Q: The target is a GIY-YIG nuclease family protein from a Bacteroidia bacterium: MGWLYILYSKKADRFYIGSTAYPVEQRLRKHLTNHRGYTSRFKDWVIAYKELYGTYNEARKREMELKRSKDR

The starting binder is a nanobody: QVQLVESGGGSVQAGGSLRLSCAASGRTRSIAGMAWFRQAPGKERENVAVIFRIIGKTYYAESVKGRFTISRDNAKNTVYLQMNSLKPEDTAVYYCAAGHILYKDPTAPERYDYWGQGTQVTVSS

Predicted starting complex, target first:
């Protein structure tokens, strides 16, 4: 199974789109503590959306589709 | 930080159609979705339709399913509600709403951070 998720930061005024094979809450903790990546700049990221997929690869495919959209 | 302006309301006979518009301005990049709600006299505000901005998914109240269509024009930052086969029970003030965090219950008014002033829709028999 896999999750598509979207994080929101009020401070950044931005969304972050991701996918994970793990619980999204666990993945969020990594975003908040990681020294690398866009999300490490702010500590107020929260889960704005999550959606379960049958496999991680399906969730990842959906993530890539959304990241290629200009509406993101 | 976001302003919502509704338009397109008015009076129509039963069986008719109306198209509502909601133009969003301001800091809209972090809006997860937009919705239409309505409130008839003496009733609680209820969700009519939801559209998620990024994922494009839509939800409809059962009472309007098949008759109303929510859509979004990304270039104009505008959401529409096409209302067909209107009935007198659709008479209400219609509100546009936008929110940052809609998961768990995108039909709940408390999930929405910004609200328009409302536009009256009146359907006569």
């Amino acid at each position: 199974m896999g999750w598509l998720y979207i994080l929101y930061s009020k401070k950044a005024d931005r969304f972050y789109i991701g996918s994970t094979a793990y619980p999204v809450e666990q993945r969020l903790r990594k975003h908040l503590t990681n020294h690398r990546g866009y999300t490490s700049r702010f500590k107020d990221w929260v889960i704005a959306y999550k959606e379960l997929y049958g496999t991680y690869n399906e969730a990842r495919k959906r993530e890539m589709e959304l990241k290629r959209s200009k509406d993101r | 930080q976001v302003q919502l302006v509704e338009s397109g309301g008015g009076s129509v006979q039963a069986g008719g159609s109306l198209r509502l518009s909601c133009a969003a301005s301001g800091r809209t990049r972090s809006i997860a979705g937009m919705a239409w709600f309505r409130q008839a006299p003496g009733k609680e505000r209820e969700n009519v339709a939801v559209i998620f901005r990024i994922i494009g998914k839509t939800y409809y109240a059962e009472s309007v399913k098949g008759r109303f269509t929510i859509s979004r024009d990304n270039a104009k930052n505008t959401v529409y509600l096409q209302m067909n086969s209107l009935k007198p029970e659709d008479t209400a003030v219609y509100y546009c709403a936008a929110g940052h965090i809609l998961y768990k219950d995108p039909t709940a008014p408390e999930r929405y951070d910004y609200w328009g002033q409302g536009t009256q829709v009146t359907v006569s028999s």

Where do they meet?

A: Mostly on the target's strands, where Ile6, Tyr8, Phe15 and Val46 through Tyr49 offer a largely hydrophobic surface. Its charged residues include Asp13, Arg14, Glu51 and the loop residue Asp71, while a helix contributes Arg62 and Leu66. Numbering is sequential along each chain, with no antibody scheme. Every structure and outcome here is computed, not measured.

Q: The binder's Tyr103, in CDR3, lies along target residues Ile47 to Lys50 and makes a backbone hydrogen bond with Ala48. In what direction, if any, would methionine in its place move binding?

A: No direction; predicted binding stays put, and the starting design remains the parent sequence. Methionine keeps the backbone bond and most of the packing, so the ring seems dispensable.

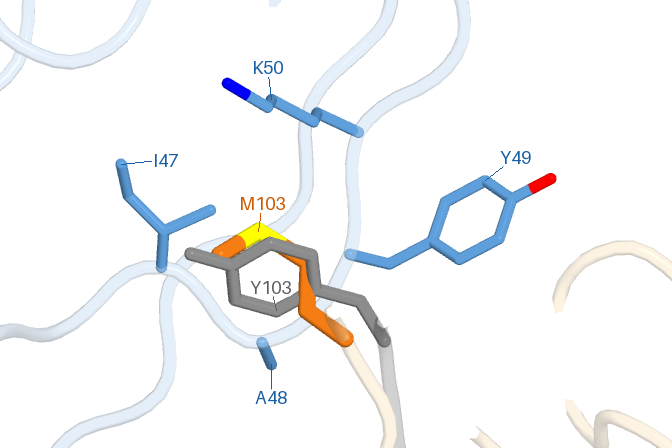
Methionine in place of Tyr103 beside target Ile47 to Lys50, with the old side chain gray, the new one orange and target residues blue. These views use one predicted model apiece and draw its polar contacts as dashes; only those that persist from model to model count as bonds in the text.

Q: Ser30 in CDR1 touches target Tyr8 and hydrogen-bonds to Asp13, while Ile101 in CDR3 touches target Tyr8, Val46 and Ala48. Does threonine in place of Ser30, with valine in place of Ile101, leave binding intact?

A: Yes, and it is predicted to improve it, so both edits carry forward. Thr30 keeps the hydrogen bond and also reaches target Arg14 and Phe15; Val101 gives up target Val46. Threonine's extra methyl may improve the fit, though neither edit is isolated.

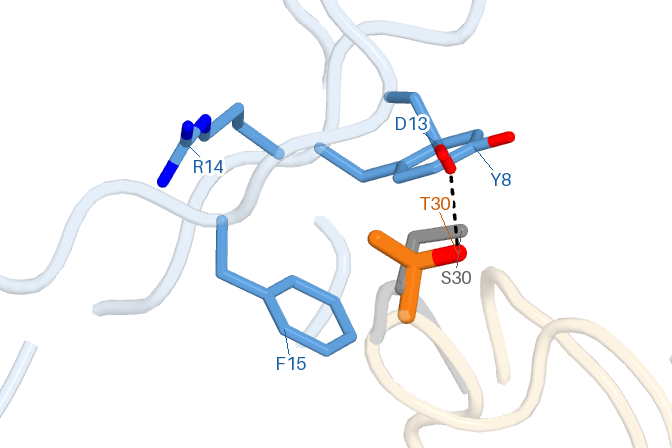
Threonine in place of Ser30, with target Tyr8, Asp13, Arg14 and Phe15.

Q: Ile55 in CDR2 meets target Tyr49 and bonds through its backbone to Arg62. His100 in CDR3 rests on target Tyr8. Any benefit from valine in place of Ile55 and glycine in place of His100?

A: None. The pair is a predicted liability. Val55 keeps both contacts, but Gly100 leaves target Tyr8, and binder Thr30 loses its bond to target Asp13. Glycine may remove support and make the loop too flexible.

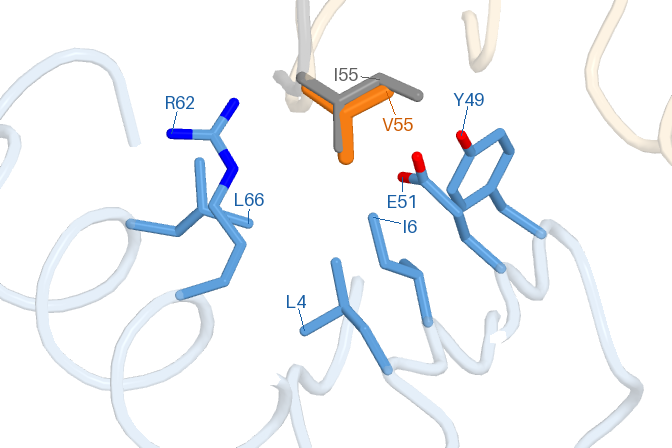
Valine in place of Ile55, near target Tyr49, Arg62 and Leu66.

Q: Ile31 in CDR1 only grazes target Phe15. In this parent sequence, Tyr103 lies along the target strand and also hydrogen-bonds to target Glu25. Would threonine in place of Ile31 and phenylalanine in place of Tyr103 tighten or loosen the grip?

A: Loosen it, by prediction. Thr31 stays peripheral, Phe103 lacks the bonds to target Glu25 and Ala48, and binder Thr30 loses much of its packing. Either loop could be responsible.

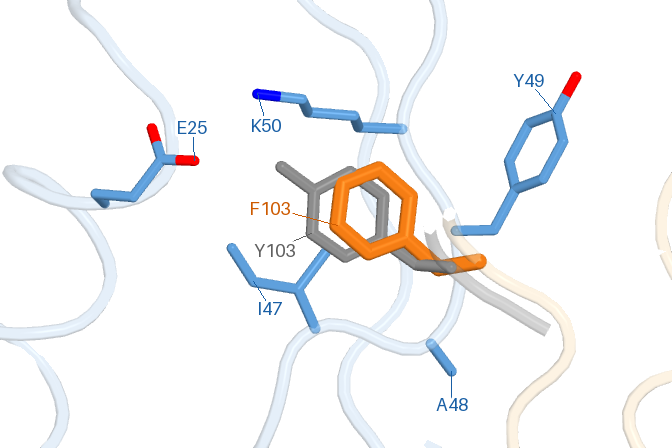
Phenylalanine in place of Tyr103, with target Glu25 and Ile47 to Lys50.

Q: Leu102 in CDR3 brushes target Ala48, next to Tyr103's strand contacts. Do aspartate in place of Leu102 and asparagine in place of Tyr103 give better predicted affinity than the parent sequence has?

A: No, far poorer predicted affinity, with no reliable bound arrangement to inspect. A charge beside a hydrophobic surface may be costly because it must shed water.

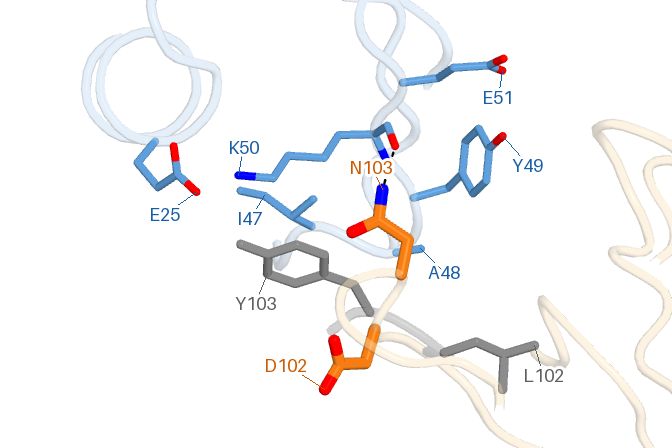
Aspartate in place of Leu102 and asparagine in place of Tyr103, near target Ile47 to Glu51.

Q: How does valine in place of Ile31, at the fringe of target Phe15, look for binding?

A: Unremarkable, with modelled binding unchanged. Valine makes the same glancing contact, so the missing carbon probably does little.

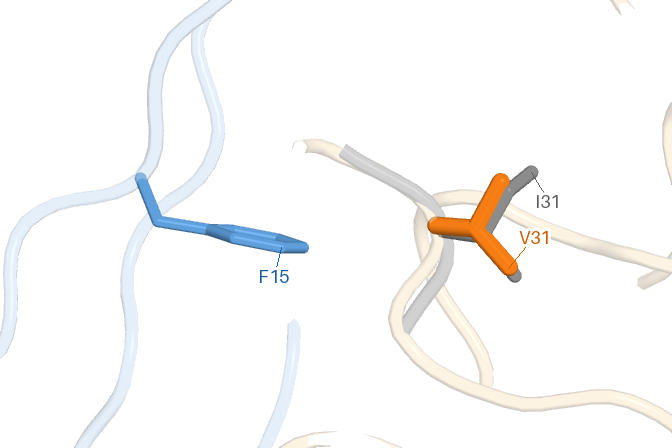
Valine in place of Ile31, beside target Phe15.

Q: Binder Thr30 nestles among target Tyr8, Arg14 and Phe15 while hydrogen-bonding to Asp13. Which way, if any, would methionine in its place move binding?

A: Downward, in the prediction. Methionine touches only target Tyr8 and Asp13 and loses the hydrogen bond. This spot appears to suit a compact side chain with a hydroxyl.

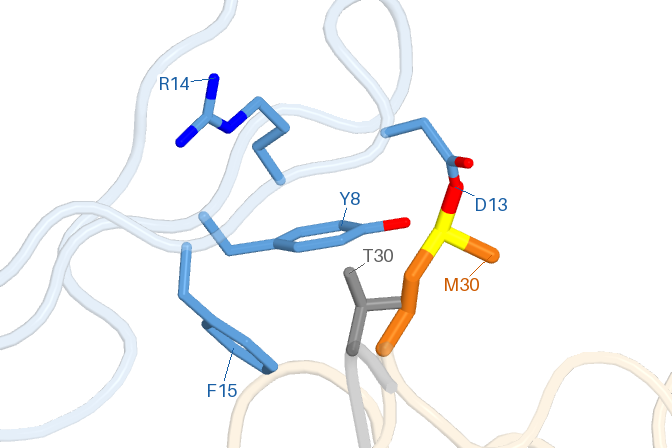
Methionine in place of Thr30, with target Tyr8, Asp13, Arg14 and Phe15.

Q: Ala32 in CDR1 touches target Phe15, and binder Ile55 meets target Tyr49 and Arg62. Does threonine in place of Ala32, with valine in place of Ile55, leave binding intact?

A: Yes, predicted binding is essentially untouched, and neither edit is kept. Thr32 only skims target Ala48, Val55 preserves its contacts, and binder Leu102 gains a backbone bond to target Ala48. This tolerance of Val55 suggests that Gly100 causes the earlier pair's loss.

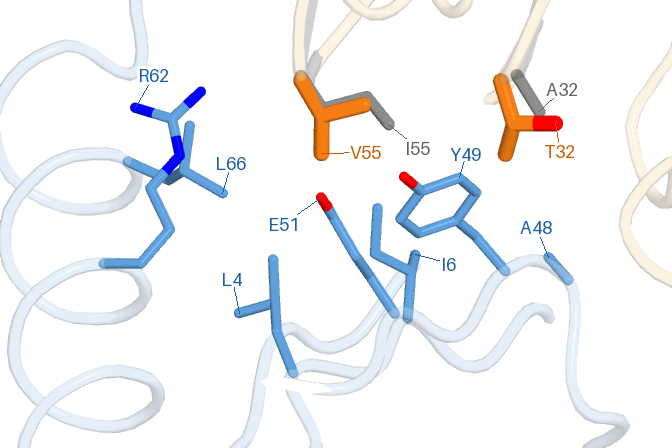
Threonine in place of Ala32 and valine in place of Ile55, near target Ala48, Tyr49 and Arg62.

Q: In CDR2, Phe52 leans on target Tyr49, and Ile54 on target Ile6, Phe15 and Leu66. Any benefit from arginine in place of Phe52 and valine in place of Ile54?

A: None. They are a large predicted liability, and the design has no dependable placement on the target. Arginine's charge may be unwelcome in this oily patch, though the edits are not separated.

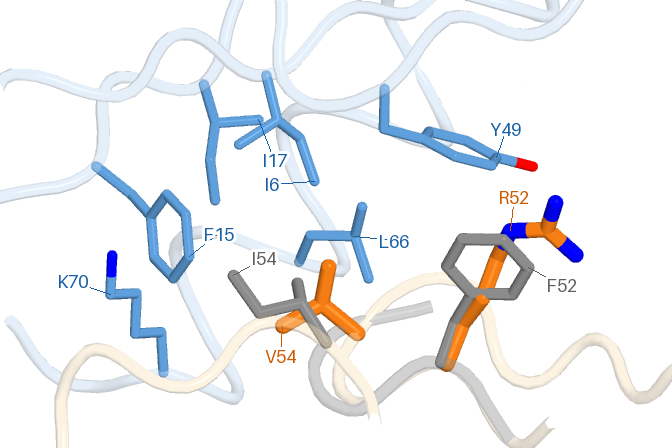
Arginine in place of Phe52 and valine in place of Ile54, laid onto the parent sequence's pose near target Ile6, Phe15, Tyr49 and Leu66.

Q: Would leucine in place of Tyr103, which contacts the target's Glu25 and its Ala48 strand, tighten or loosen the grip?

A: Neither, the prediction suggests, so tyrosine stays. Leucine still lies along the strand and keeps the backbone bond to target Ala48. The bond to target Glu25 is apparently expendable.

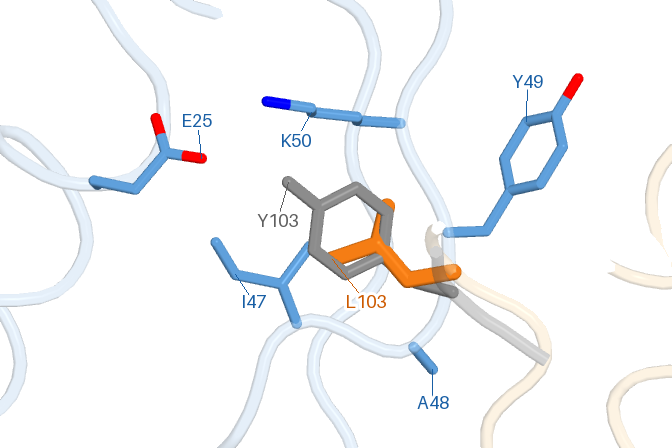
Leucine in place of Tyr103, with target Glu25 and Ile47 to Lys50.

Q: Lys57 in CDR2 forms a salt bridge with target Glu51, while binder Thr30 bonds to target Asp13. Do serine in place of Thr30 and isoleucine in place of Lys57 give better predicted affinity than the parent sequence has?

A: No, far poorer computed affinity, and no trustworthy complex emerges. The starting design docks with Ser30, so losing the salt bridge is the likelier cause.

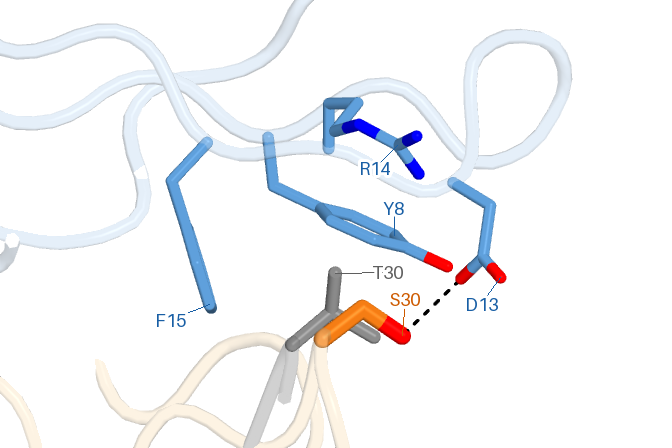
Serine in place of Thr30, with target Tyr8, Asp13, Arg14 and Phe15.

Q: How does asparagine in place of Lys57, the partner of target Glu51, look together with tyrosine in place of His100, which touches target Tyr8?

A: Very poor; predicted binding deteriorates sharply, leaving the binder's placement uncertain. Both designs lacking Lys57 fare badly, which hints that its charge matters, although a larger ring at binder position 100 could also interfere.

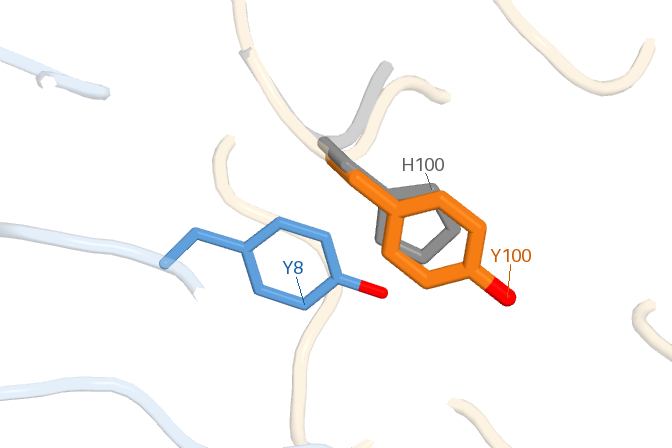
Tyrosine in place of His100, beside target Tyr8.

Q: Binder Thr30 bonds to target Asp13, and binder Tyr103 to target Glu25 and Ala48. In what direction, if any, would glutamate in place of Thr30 and phenylalanine in place of Tyr103 move binding?

A: Downward, as modelled. Glu30 loses the hydrogen bond and the contacts with target Arg14 and Phe15. Phe103 keeps its strand contacts but not target Glu25. Placing an acid beside the target's acidic Asp13 is a plausible cause.

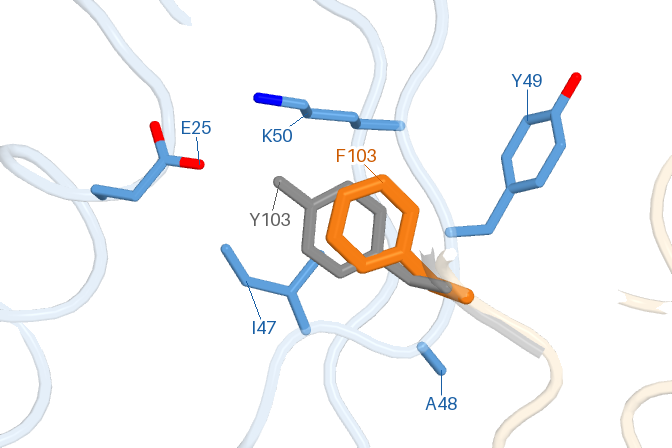
Phenylalanine in place of Tyr103, near target Glu25 and Ile47 to Lys50.

Q: Does phenylalanine in place of Ala32, whose methyl touches target Phe15, leave binding intact?

A: Yes, and predicted binding improves, so Phe32 joins the parent sequence. Its ring spans target Ile6, Phe15 and Tyr49, probably filling hydrophobic space that alanine leaves empty. Binder Phe52 meanwhile loses contact with target Tyr49.

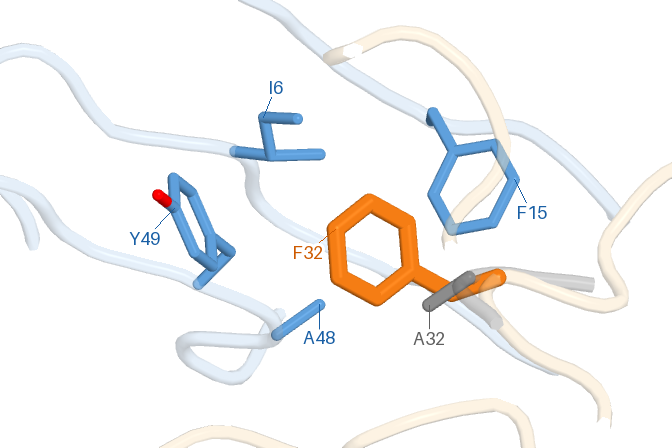
Phenylalanine in place of Ala32, with target Ile6, Phe15, Ala48 and Tyr49.

Q: Any benefit from methionine in place of Ile55, which meets target Tyr49 and Arg62?

A: None. It is a predicted liability. Methionine keeps those contacts and even adds target Leu4 and Leu66, so the contacts don't explain the loss. A stiffer, branched side chain like isoleucine or valine may suit this position better.

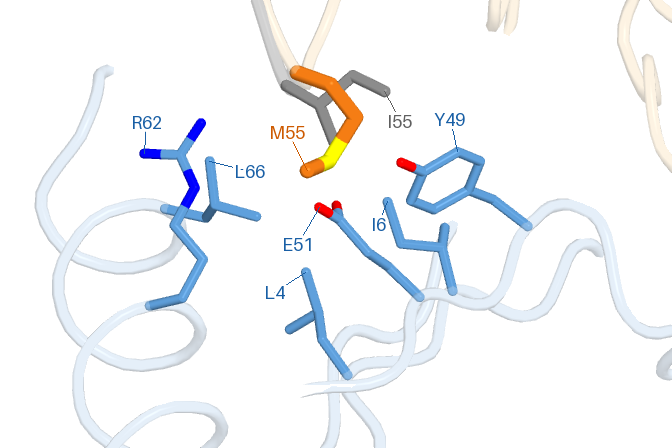
Methionine in place of Ile55, near target Leu4, Tyr49, Arg62 and Leu66.

Q: Binder Leu102 and Tyr103 now both make backbone bonds with target Ala48, and the tyrosine also lies against target Ile47 and Lys50. Would phenylalanine in place of Leu102 and asparagine in place of Tyr103 tighten or loosen the grip?

A: Tighten it, by prediction, and both edits are kept. The backbone bonds persist, and Asn103 adds a hydrogen bond to the backbone of target Ile47, which may secure the loop along the strand. Credit can't be divided, but aspartate now looks the likelier culprit in the earlier Asn103 design.

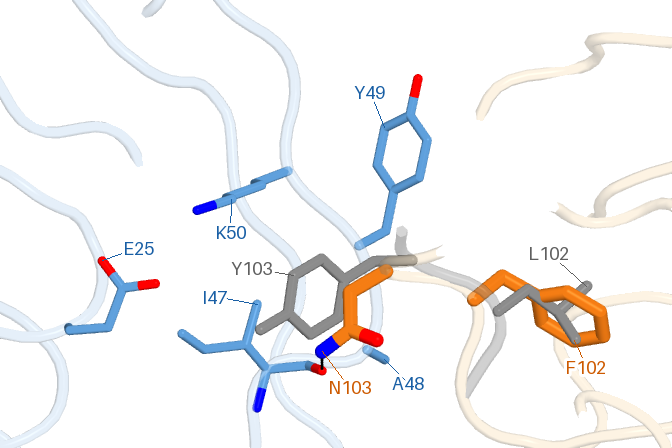
Phenylalanine in place of Leu102 and asparagine in place of Tyr103, beside target Ile47 to Lys50.

Q: Arg111 in CDR3 has no lasting contact with the target. Does leucine in its place give better predicted affinity than the parent sequence has?

A: No, about equal predicted affinity, so arginine stays. Leucine doesn't engage the target either, which probably explains this, although binder Asn103 loses its backbone bond with target Ala48.

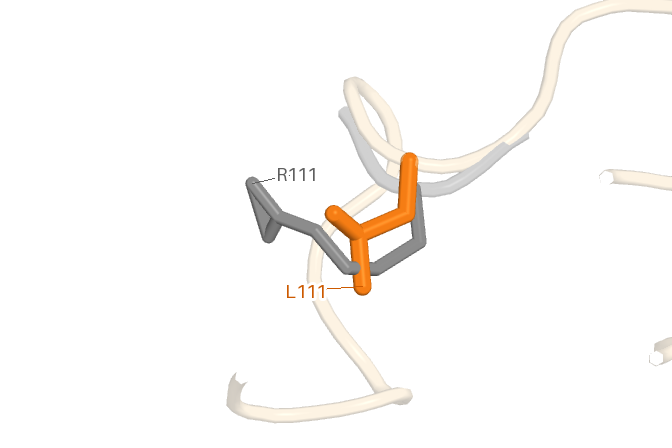
Leucine in place of Arg111, with no target residue close enough to draw.

Q: Binder Phe52 now has no consistent target contact, while Ile54 still touches target Ile6, Phe15 and Leu66. How do leucine in place of Phe52 and valine in place of Ile54 look?

A: Promising: predicted binding improves, and both carry forward. Leu52 remains unengaged, Val54 keeps only target Phe15, and binder Phe32 gains target Ala48. Smaller neighbours may let that ring settle, though the contacts don't clearly explain the gain. It also points to Arg52 as the likelier problem in the earlier Val54 design.

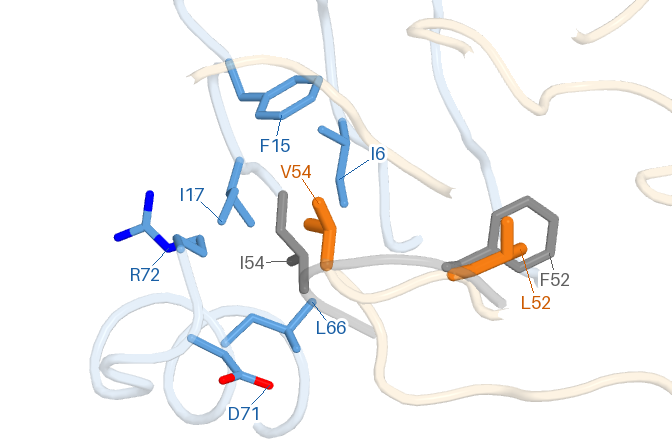
Leucine in place of Phe52 and valine in place of Ile54, near target Ile6, Phe15 and Leu66.

Q: Arg53 in CDR2 hydrogen-bonds to the backbone of target Asp71, and binder Val54 touches target Phe15. Which way, if any, would glutamine in place of Arg53 and tryptophan in place of Val54 move binding?

A: Downward, in the prediction. Gln53 loses hold of the target. Trp54 touches target Phe15 and the target's Arg72, but binder Phe32 no longer reaches target Ala48. The lost bond, crowding, or both could be responsible.

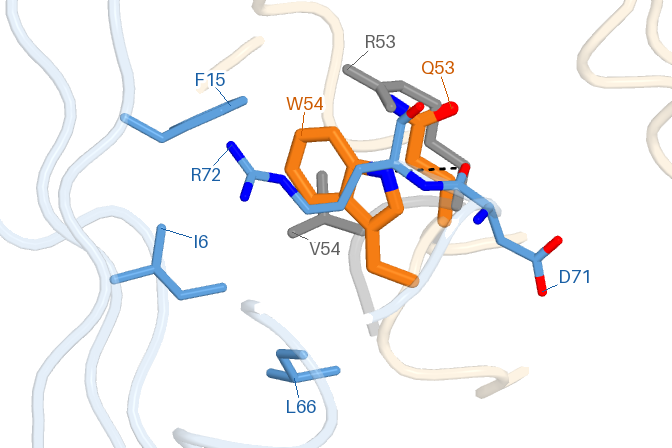
Glutamine in place of Arg53 and tryptophan in place of Val54, near target Phe15, Asp71 and Arg72.

Q: Which design comes out best overall?

A: The one carrying Thr30, Phe32, Leu52, Val54, Val101, Phe102 and Asn103: QVQLVESGGGSVQAGGSLRLSCAASGRTRTIFGMAWFRQAPGKERENVAVILRVIGKTYYAESVKGRFTISRDNAKNTVYLQMNSLKPEDTAVYYCAAGHVFNKDPTAPERYDYWGQGTQVTVSS

It is predicted to bind far better than the starting design, with a confidently modelled interface.

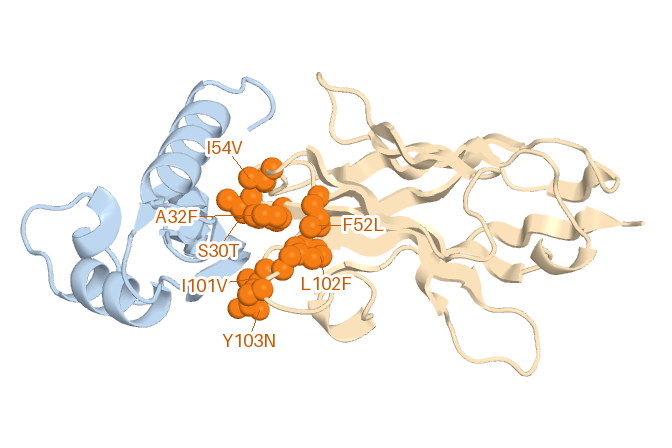
The whole final complex, with the target pale blue, the binder pale orange and side chains that differ from the start as orange spheres.

Q: So what does this target want from a binder?

A: In CDR1, the predictions favor threonine at 30, small enough to fit against target Tyr8 and Phe15 while bonding to Asp13. They also favor an aromatic ring at 32 to cover target Ile6, Phe15, Ala48 and Tyr49, the one gain traceable to a single edit.

In CDR2, they favor modest hydrophobic side chains at 52 and 54 once Phe32 is present, and a branched one at 55 against target Tyr49. In CDR3, His100 rests on target Tyr8 and Val101 on target Ala48, while positions 102 and 103 pair with the target's backbone. Several side chains serve at 103, with Phe102 and Asn103 the favored combination.

Charged binder residues surround this core. Lys57 pairs with target Glu51 and Arg53 bonds to target Asp71, and both look worth keeping. The binder's Arg27 and framework Arg72 form salt bridges to target Asp13 and Asp71 respectively, though no edit tests them.

The predictions disfavor long side chains at binder position 30 and methionine at 55. On the weaker evidence of paired edits, they also argue against charge at 52 or 102, bulk at 54, and replacing Arg53, Lys57 or His100.